# Reshaping a nanobody against a DUF4214 protein

The surface this nanobody covers is mostly helical, with leucines, a methionine and a valine among polar and acidic side chains. It belongs to a DUF4214 domain-containing protein from Paenibacillus flagellatus.

Target sequence: MGMRIYETLQGLMRLEGEEFVAEAYRQLLDREADPVGMEHHLNLLCGGATKANIIIGLMLGAEAAVYYSQR

Starting nanobody: QVQLVESGGGLVQAGDSLTLSCAASGRTSRIKAFGWFRQHPGKEREFVASISLIFGITYYADSVKGRFTISRDDVKNMVYLQMNSLKPEDTAVYYCAAHRSVVGVRYPESYNYWGQGTQVTVSS

Here is the predicted structure of the unmutated complex.
Amino acid sequence: MGMRIYETLQGLMRLEGEEFVAEAYRQLLDREADPVGMEHHLNLLCGGATKANIIIGLMLGAEAAVYYSQR
Amino acid sequence: QVQLVESGGGLVQAGDSLTLSCAASGRTSRIKAFGWFRQHPGKEREFVASISLIFGITYYADSVKGRFTISRDDVKNMVYLQMNSLKPEDTAVYYCAAHRSVVGVRYPESYNYWGQGTQVTVSS
Repeated sequence: MGMRIYETLQGLMRLEGEEFVAEAYRQLLDREADPVGMEHHLNLLCGGATKANIIIGLMLGAEAAVYYSQR
Repeated sequence: QVQLVESGGGLVQAGDSLTLSCAASGRTSRIKAFGWFRQHPGKEREFVASISLIFGITYYADSVKGRFTISRDDVKNMVYLQMNSLKPEDTAVYYCAAHRSVVGVRYPESYNYWGQGTQVTVSS
């Protein structure tokens, strides 16, 4: 549990730019980033968002998408 | 493929404790969360507890918070549900489920793999 979680998060946080965003999608959501999502998050990084901000925003957006897909 | 097998269910008295176990096997590398759900007679499955593997975050249904604890043994590929202070209202079939994402963990429709279920019966 702790060692594997730490290693996954550590590995993700060492990545930069597009590699970071791509790997965040894979590790958190088990899918590839779509082109719109990739560009959006890269723009946020260029605008000064931290990697932590990206992760939190990605999870919140994905949680909302799951919520609205429920019927 | 991921296989989940629950064990540890049974008949107990109100106030007793019980530990459910879930053995996970197969290709578990893409599993990001595990959840426990339960189904009361004549009702739909409801969320009980979940554990996120990346962040170690746990969630609990309000009805079990403070009484139930979800945990995981990474070495053994086991997920546990410790159930304390059991009430007749906890009587249900309990299911272990595996999820490929860290979000949507409270929605049974999001889970990809399910165990067969184990019966827990709590008598007064």

All structures and binding effects here are computed, not measured. Each mutant is built on the reference, the best design so far, and compared with it. Numbering runs sequentially along each chain, without an antibody scheme, and CDR1 to CDR3 are the nanobody's binding loops.

## R100N

Does R100N leave the target bound more firmly than the reference does?

Result: No, less firmly, by prediction. In CDR3, Arg100 forms a salt bridge with target Asp30. The mutant has no reliable placement, but short, neutral asparagine presumably cannot replace that charge pair.

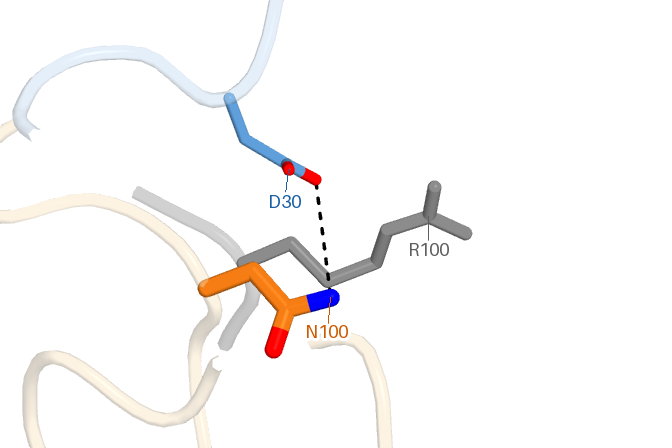
R100N beside target Asp30, with the old side chain gray, the new one orange and the target blue. Dashes in these pictures mark polar contacts in a single prediction; the text goes by what most predictions agree on, which may be fewer bonds.

## G104L

Is G104L worse at binding than the reference?

Result: Yes, it is predicted to be far worse. The backbone of CDR3's Gly104 hydrogen-bonds to target Glu63. Leucine may crowd this close approach or strain the loop, though its position is uncertain.

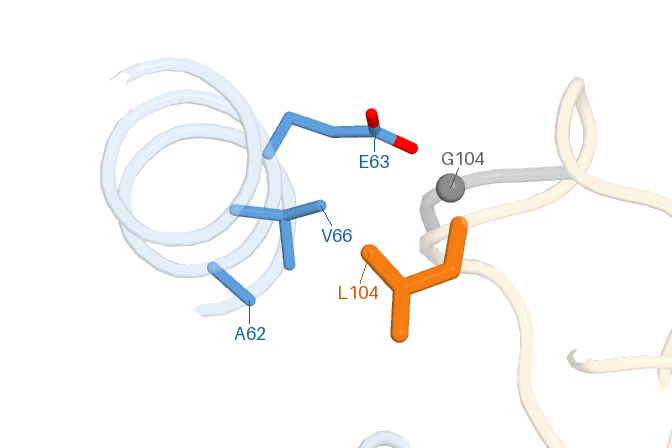
G104L with target Ala62, Glu63 and Val66.

## Y107N and E109I

If built, would the Y107N/E109I mutant beat the reference at binding?

Result: Probably not; it is expected to fall short. In CDR3, Tyr107 rests against target Val66 and Gln70, while Glu109 grazes that glutamine. Losing the aromatic ring is a plausible cost, but no clear complex emerges and either substitution could be responsible.

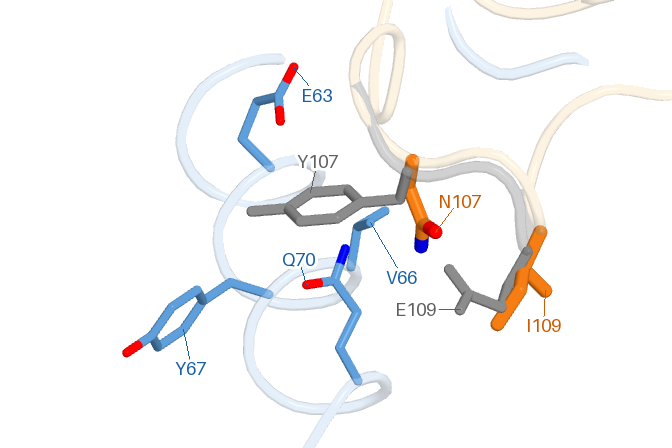
Y107N and E109I with target Val66, Tyr67 and Gln70.

## I51L and S110N

With I51L and S110N, does the binder become less sticky toward the target?

Result: Yes, much less sticky, as modelled. CDR2's Ile51 lies against target Met1, and CDR3's Ser110 brushes target Val66 and Gln70. These modest contacts do not explain so large a drop.

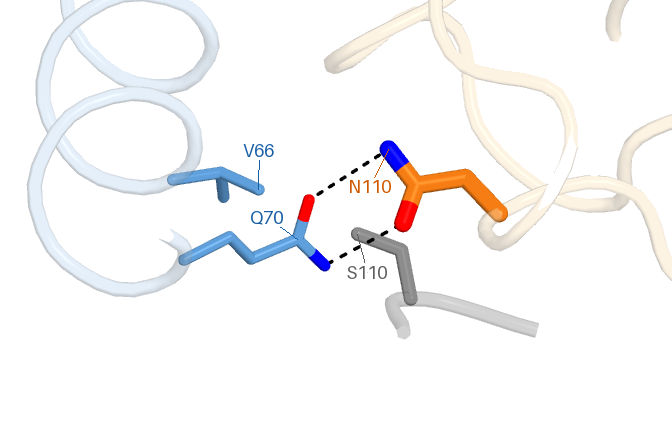
S110N with target Val66 and Gln70.

## S52A and Y107V

Does the S52A/Y107V mutant retain less affinity than the reference?

Result: Yes, it retains far less predicted affinity. CDR2's Ser52 only skims target Ile5, whereas binder Tyr107 leans on target Val66 and Gln70. Valine may lack the ring's reach, but the mutant's fit is unresolved and losing the serine hydroxyl could also matter.

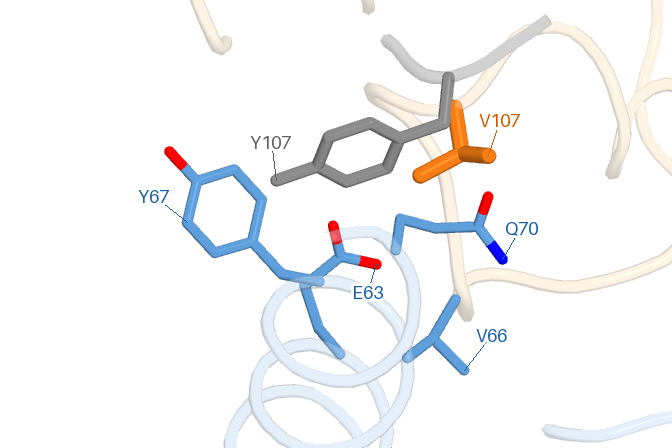
Y107V with target Val66, Tyr67 and Gln70.

## I51L

Should I51L alone be considered a gain-of-binding substitution?

Result: No, predicted binding is about neutral, and the reference stays. Leucine gives up Ile51's contact with target Met1, and binder Asp74 loses that partner too. Binder Lys32 loses its salt bridge to target Asp30, and binder Ile54 its contact with target Gln27.

These contacts therefore seem dispensable. The earlier I51L/S110N loss probably comes from S110N or from the combination.

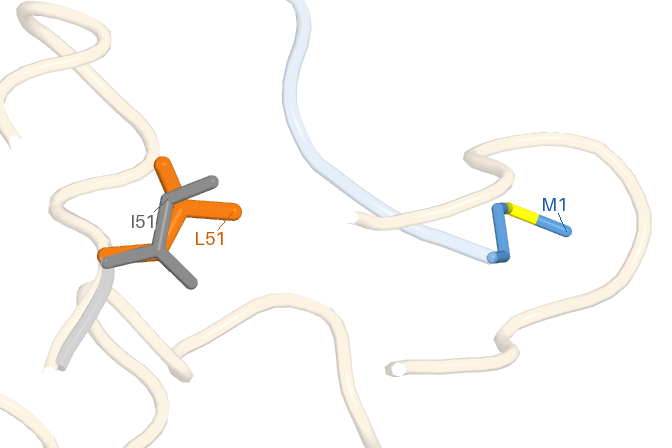
I51L with target Met1.

## I54T and Y107F

Do I54T and Y107F give a firmer hold on the target?

Result: No, the computed hold is far weaker. CDR2's Ile54 sits against target Gln27 and Leu28, and threonine offers less nonpolar surface. Phenylalanine keeps binder Tyr107's ring but drops its hydroxyl. Either change could matter, and the new contacts are unknown.

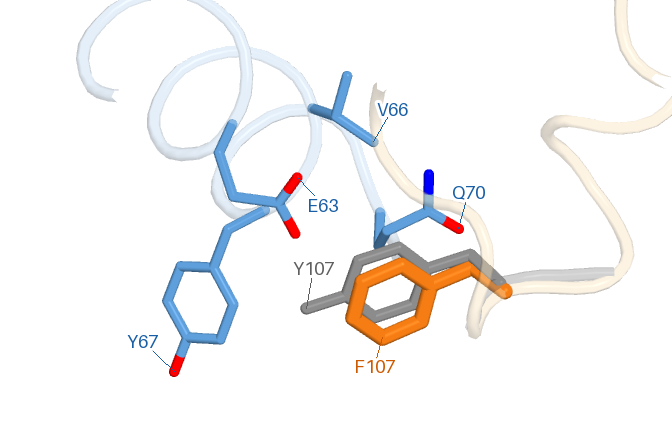
Y107F, overlaid on the reference pose, with target Val66, Tyr67 and Gln70.

## L53H

Is L53H a poorer binder than the reference?

Result: Yes, it is predicted to be poorer. CDR2's Leu53 lightly touches target Met1 and Ile5. A polar histidine may suit these greasy neighbours less well, although the mutant cannot be placed with confidence.

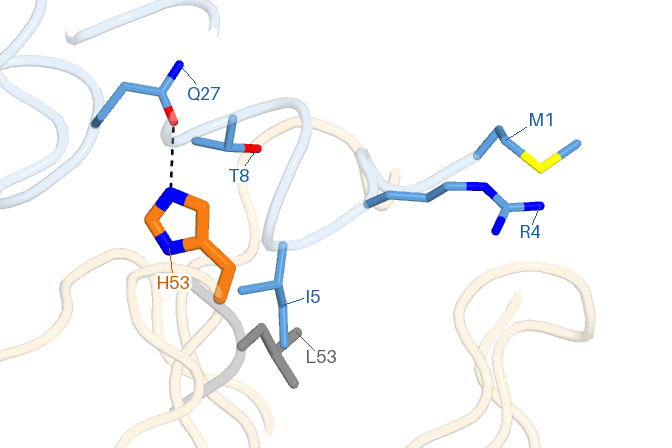
L53H with target Met1, Arg4 and Ile5.

## S101T

Assuming S101T were made, would it outbind the reference?

Result: Probably not; its modelled binding falls short. CDR3's Ser101 hydrogen-bonds to the backbone of target Leu28 and nestles against target Leu29. Threonine keeps the hydroxyl, so its extra methyl may be the obstacle, though no dependable structure confirms this.

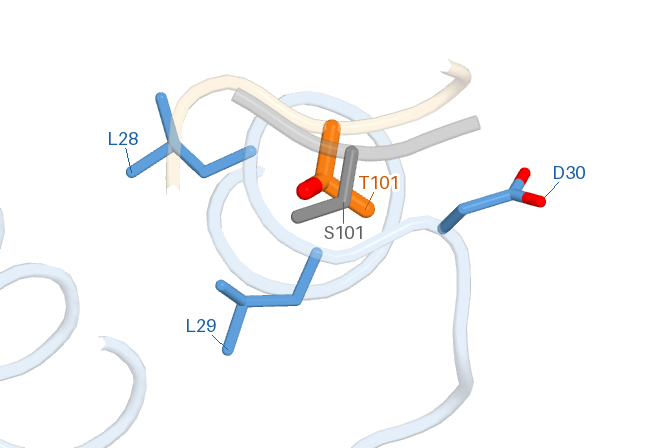
S101T with target Leu28, Leu29 and Asp30.

## K32R

Does K32R make the binder less sticky?

Result: No, it is predicted to be stickier, and this mutant becomes the reference. In CDR1, Lys32 contacts target Gln27 and forms a salt bridge with target Asp30. Arg32 instead hydrogen-bonds to both the backbone and side chain of that glutamine, a role suited to arginine's several donors.

The interface also shifts elsewhere. Binder Arg106 gains a salt bridge to target Glu63, and binder Ile54 trades target Gln27 for Ile5. Binder Arg30 loses its bridge to target Asp30, and binder Phe55 leaves target Leu28. The benefit may reflect this whole rearrangement.

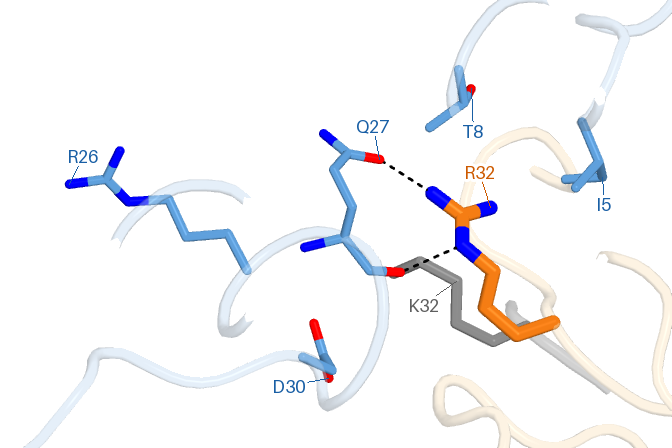
K32R with target Arg26, Gln27 and Asp30.

## F34M and S52I

Does adding F34M and S52I leave less affinity than the reference has?

Result: No, predicted affinity rises, and both join K32R in the reference. CDR1 position 34 makes no lasting target contact as either residue. In CDR2, Ser52 has no stable contact in the K32R design, while Ile52 just reaches target Met59.

That small nonpolar touch could help, as could altered packing within the nanobody. The contacts do not settle which substitution matters.

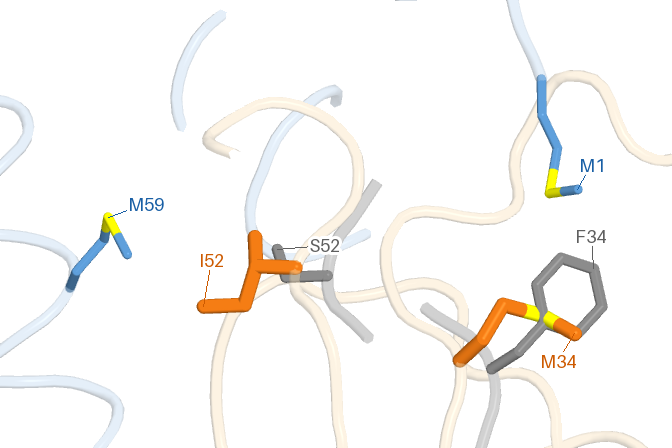
F34M and S52I with target Met1 and Met59.

## I54T and G104R

Is the target bound more firmly with I54T and G104R?

Result: No, far less firmly, by prediction. Binder Ile54 now lies on target Ile5 and Leu9, and binder Gly104 still bonds to target Glu63. Arginine might seem a natural partner for glutamate, yet no convincing complex forms. Both replacements of Gly104 fit a need for a tiny residue, but I54T also features in two large losses.

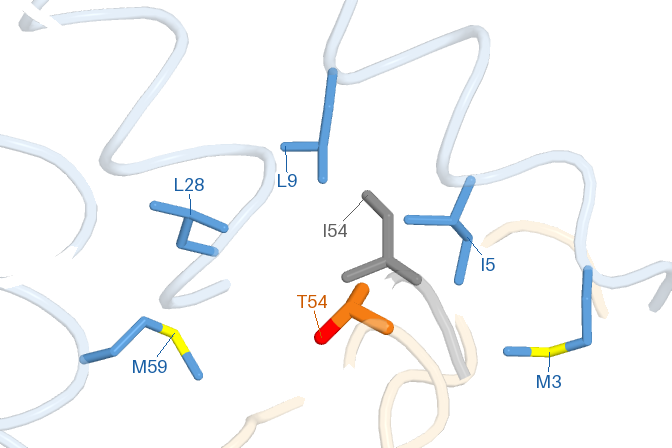
I54T with target Ile5, Leu9 and Leu28.

## T28L

Does T28L bind worse than the reference?

Result: Yes, its computed binding is far worse. CDR1's Thr28 makes only glancing contact with target Met1, which does not account for the loss. A change in loop shape is one possibility.

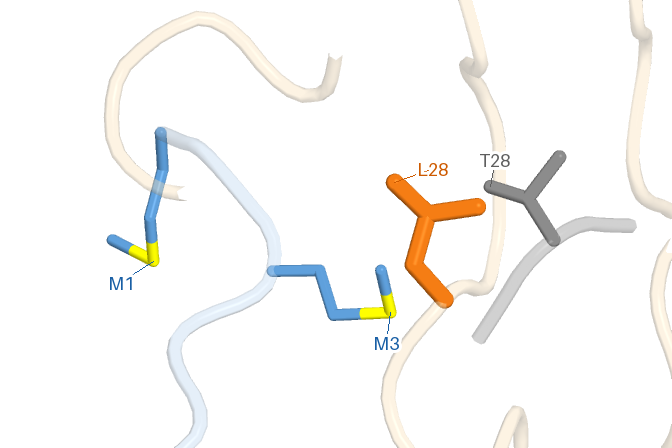
T28L with target Met1 and Met3.

## V102W

Would V102W, once built, beat the reference at binding?

Result: Probably not; it is expected to fall far short. CDR3's Val102 makes a backbone-to-backbone hydrogen bond with target Leu28 and fits against that leucine and target Met59. The mutant's arrangement is uncertain, but bulky tryptophan could pry the backbones apart.

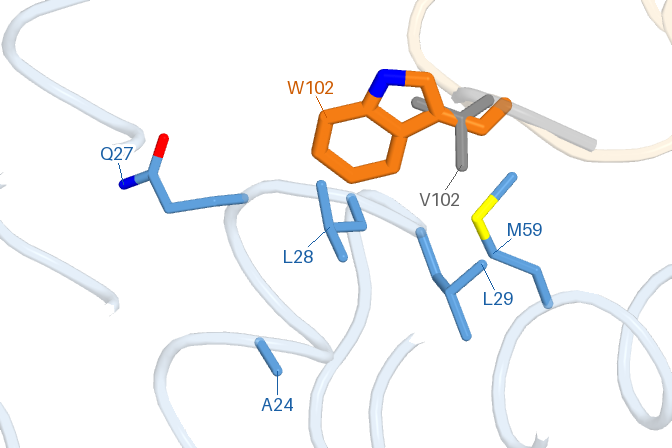
V102W, overlaid on the reference pose, with target Leu28, Leu29 and Met59.

## S101G and Y107R

With S101G and Y107R, does the binder lose stickiness?

Result: Yes, a great deal, as modelled. Glycine removes the binder hydroxyl that bonds to target Leu28's backbone. Arginine puts a flexible, charged chain where binder Tyr107 now meets target Val66, Tyr67 and Gln70. Both could weaken CDR3's grip, though the new contacts cannot be read.

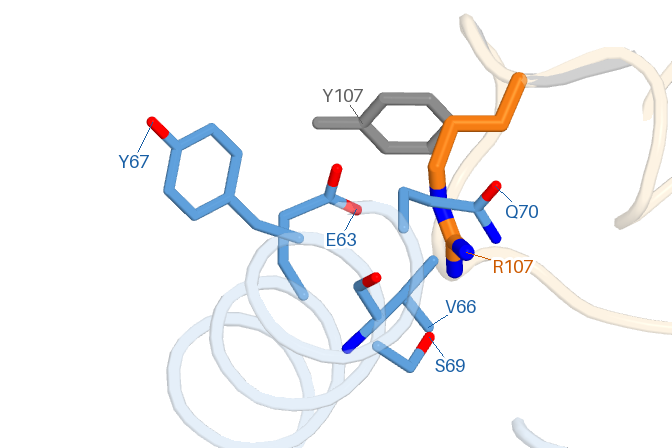
Y107R, overlaid on the reference pose, with target Val66, Tyr67 and Gln70.

## R32L and Y107R

Does the R32L/Y107R mutant keep less affinity than the reference?

Result: Yes, it is predicted to keep far less. Leucine's side chain cannot make binder Arg32's hydrogen bonds to target Gln27, and the ring at binder position 107 is again gone. The mutant finds no trustworthy fit, and the two effects cannot be separated.

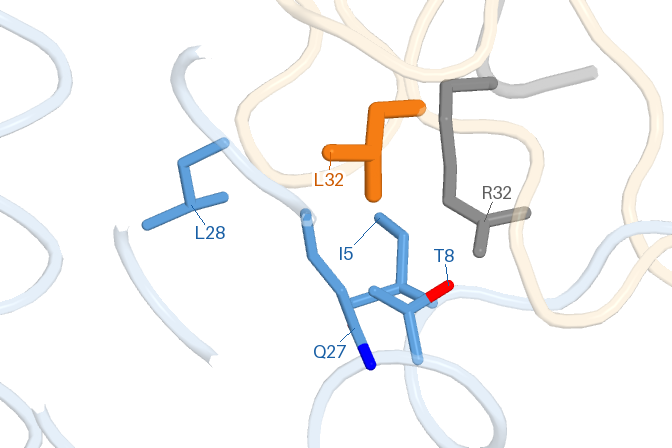
R32L with target Ile5, Gln27 and Leu28.

## The final design: K32R, F34M and S52I

The best design carries K32R, F34M and S52I. It is predicted to bind far better than the start, with moderate confidence in its modelled interface.

Final sequence: QVQLVESGGGLVQAGDSLTLSCAASGRTSRIRAMGWFRQHPGKEREFVASIILIFGITYYADSVKGRFTISRDDVKNMVYLQMNSLKPEDTAVYYCAAHRSVVGVRYPESYNYWGQGTQVTVSS

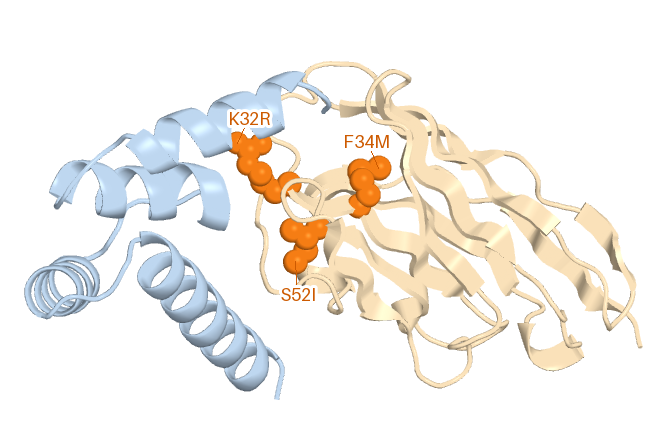
The final complex, with the target pale blue, the binder pale orange and the K32R, F34M and S52I side chains as orange spheres.

## What this target wants

The predictions favor a close-fitting CDR3. Binder Arg100 supplies a positive charge for target Asp30, small Ser101 and Val102 bond to target Leu28's backbone, and Gly104 brings its own backbone to target Glu63. Binder Val103 covers target Leu29, Met59 and Ala62. Tyrosine seems worth keeping at binder position 107, against target Val66, Tyr67 and Gln70, although it is never changed alone.

In CDR1, they favor arginine at position 32 as a hydrogen-bond donor to target Gln27, alongside binder Arg30, which pairs with target Asp30 again in the final design. In CDR2, they favor nonpolar Leu53, Ile54 and Phe55 over target Ile5, Leu9 and Met59. Binder Met34 and Ile52 are supported only as a pair.

The predictions discourage added bulk at binder positions 101, 102 and 104, loss of the charge at 100, and polar replacements in the CDR2 patch. Light contact is no guarantee that a position is free to change, as T28L shows.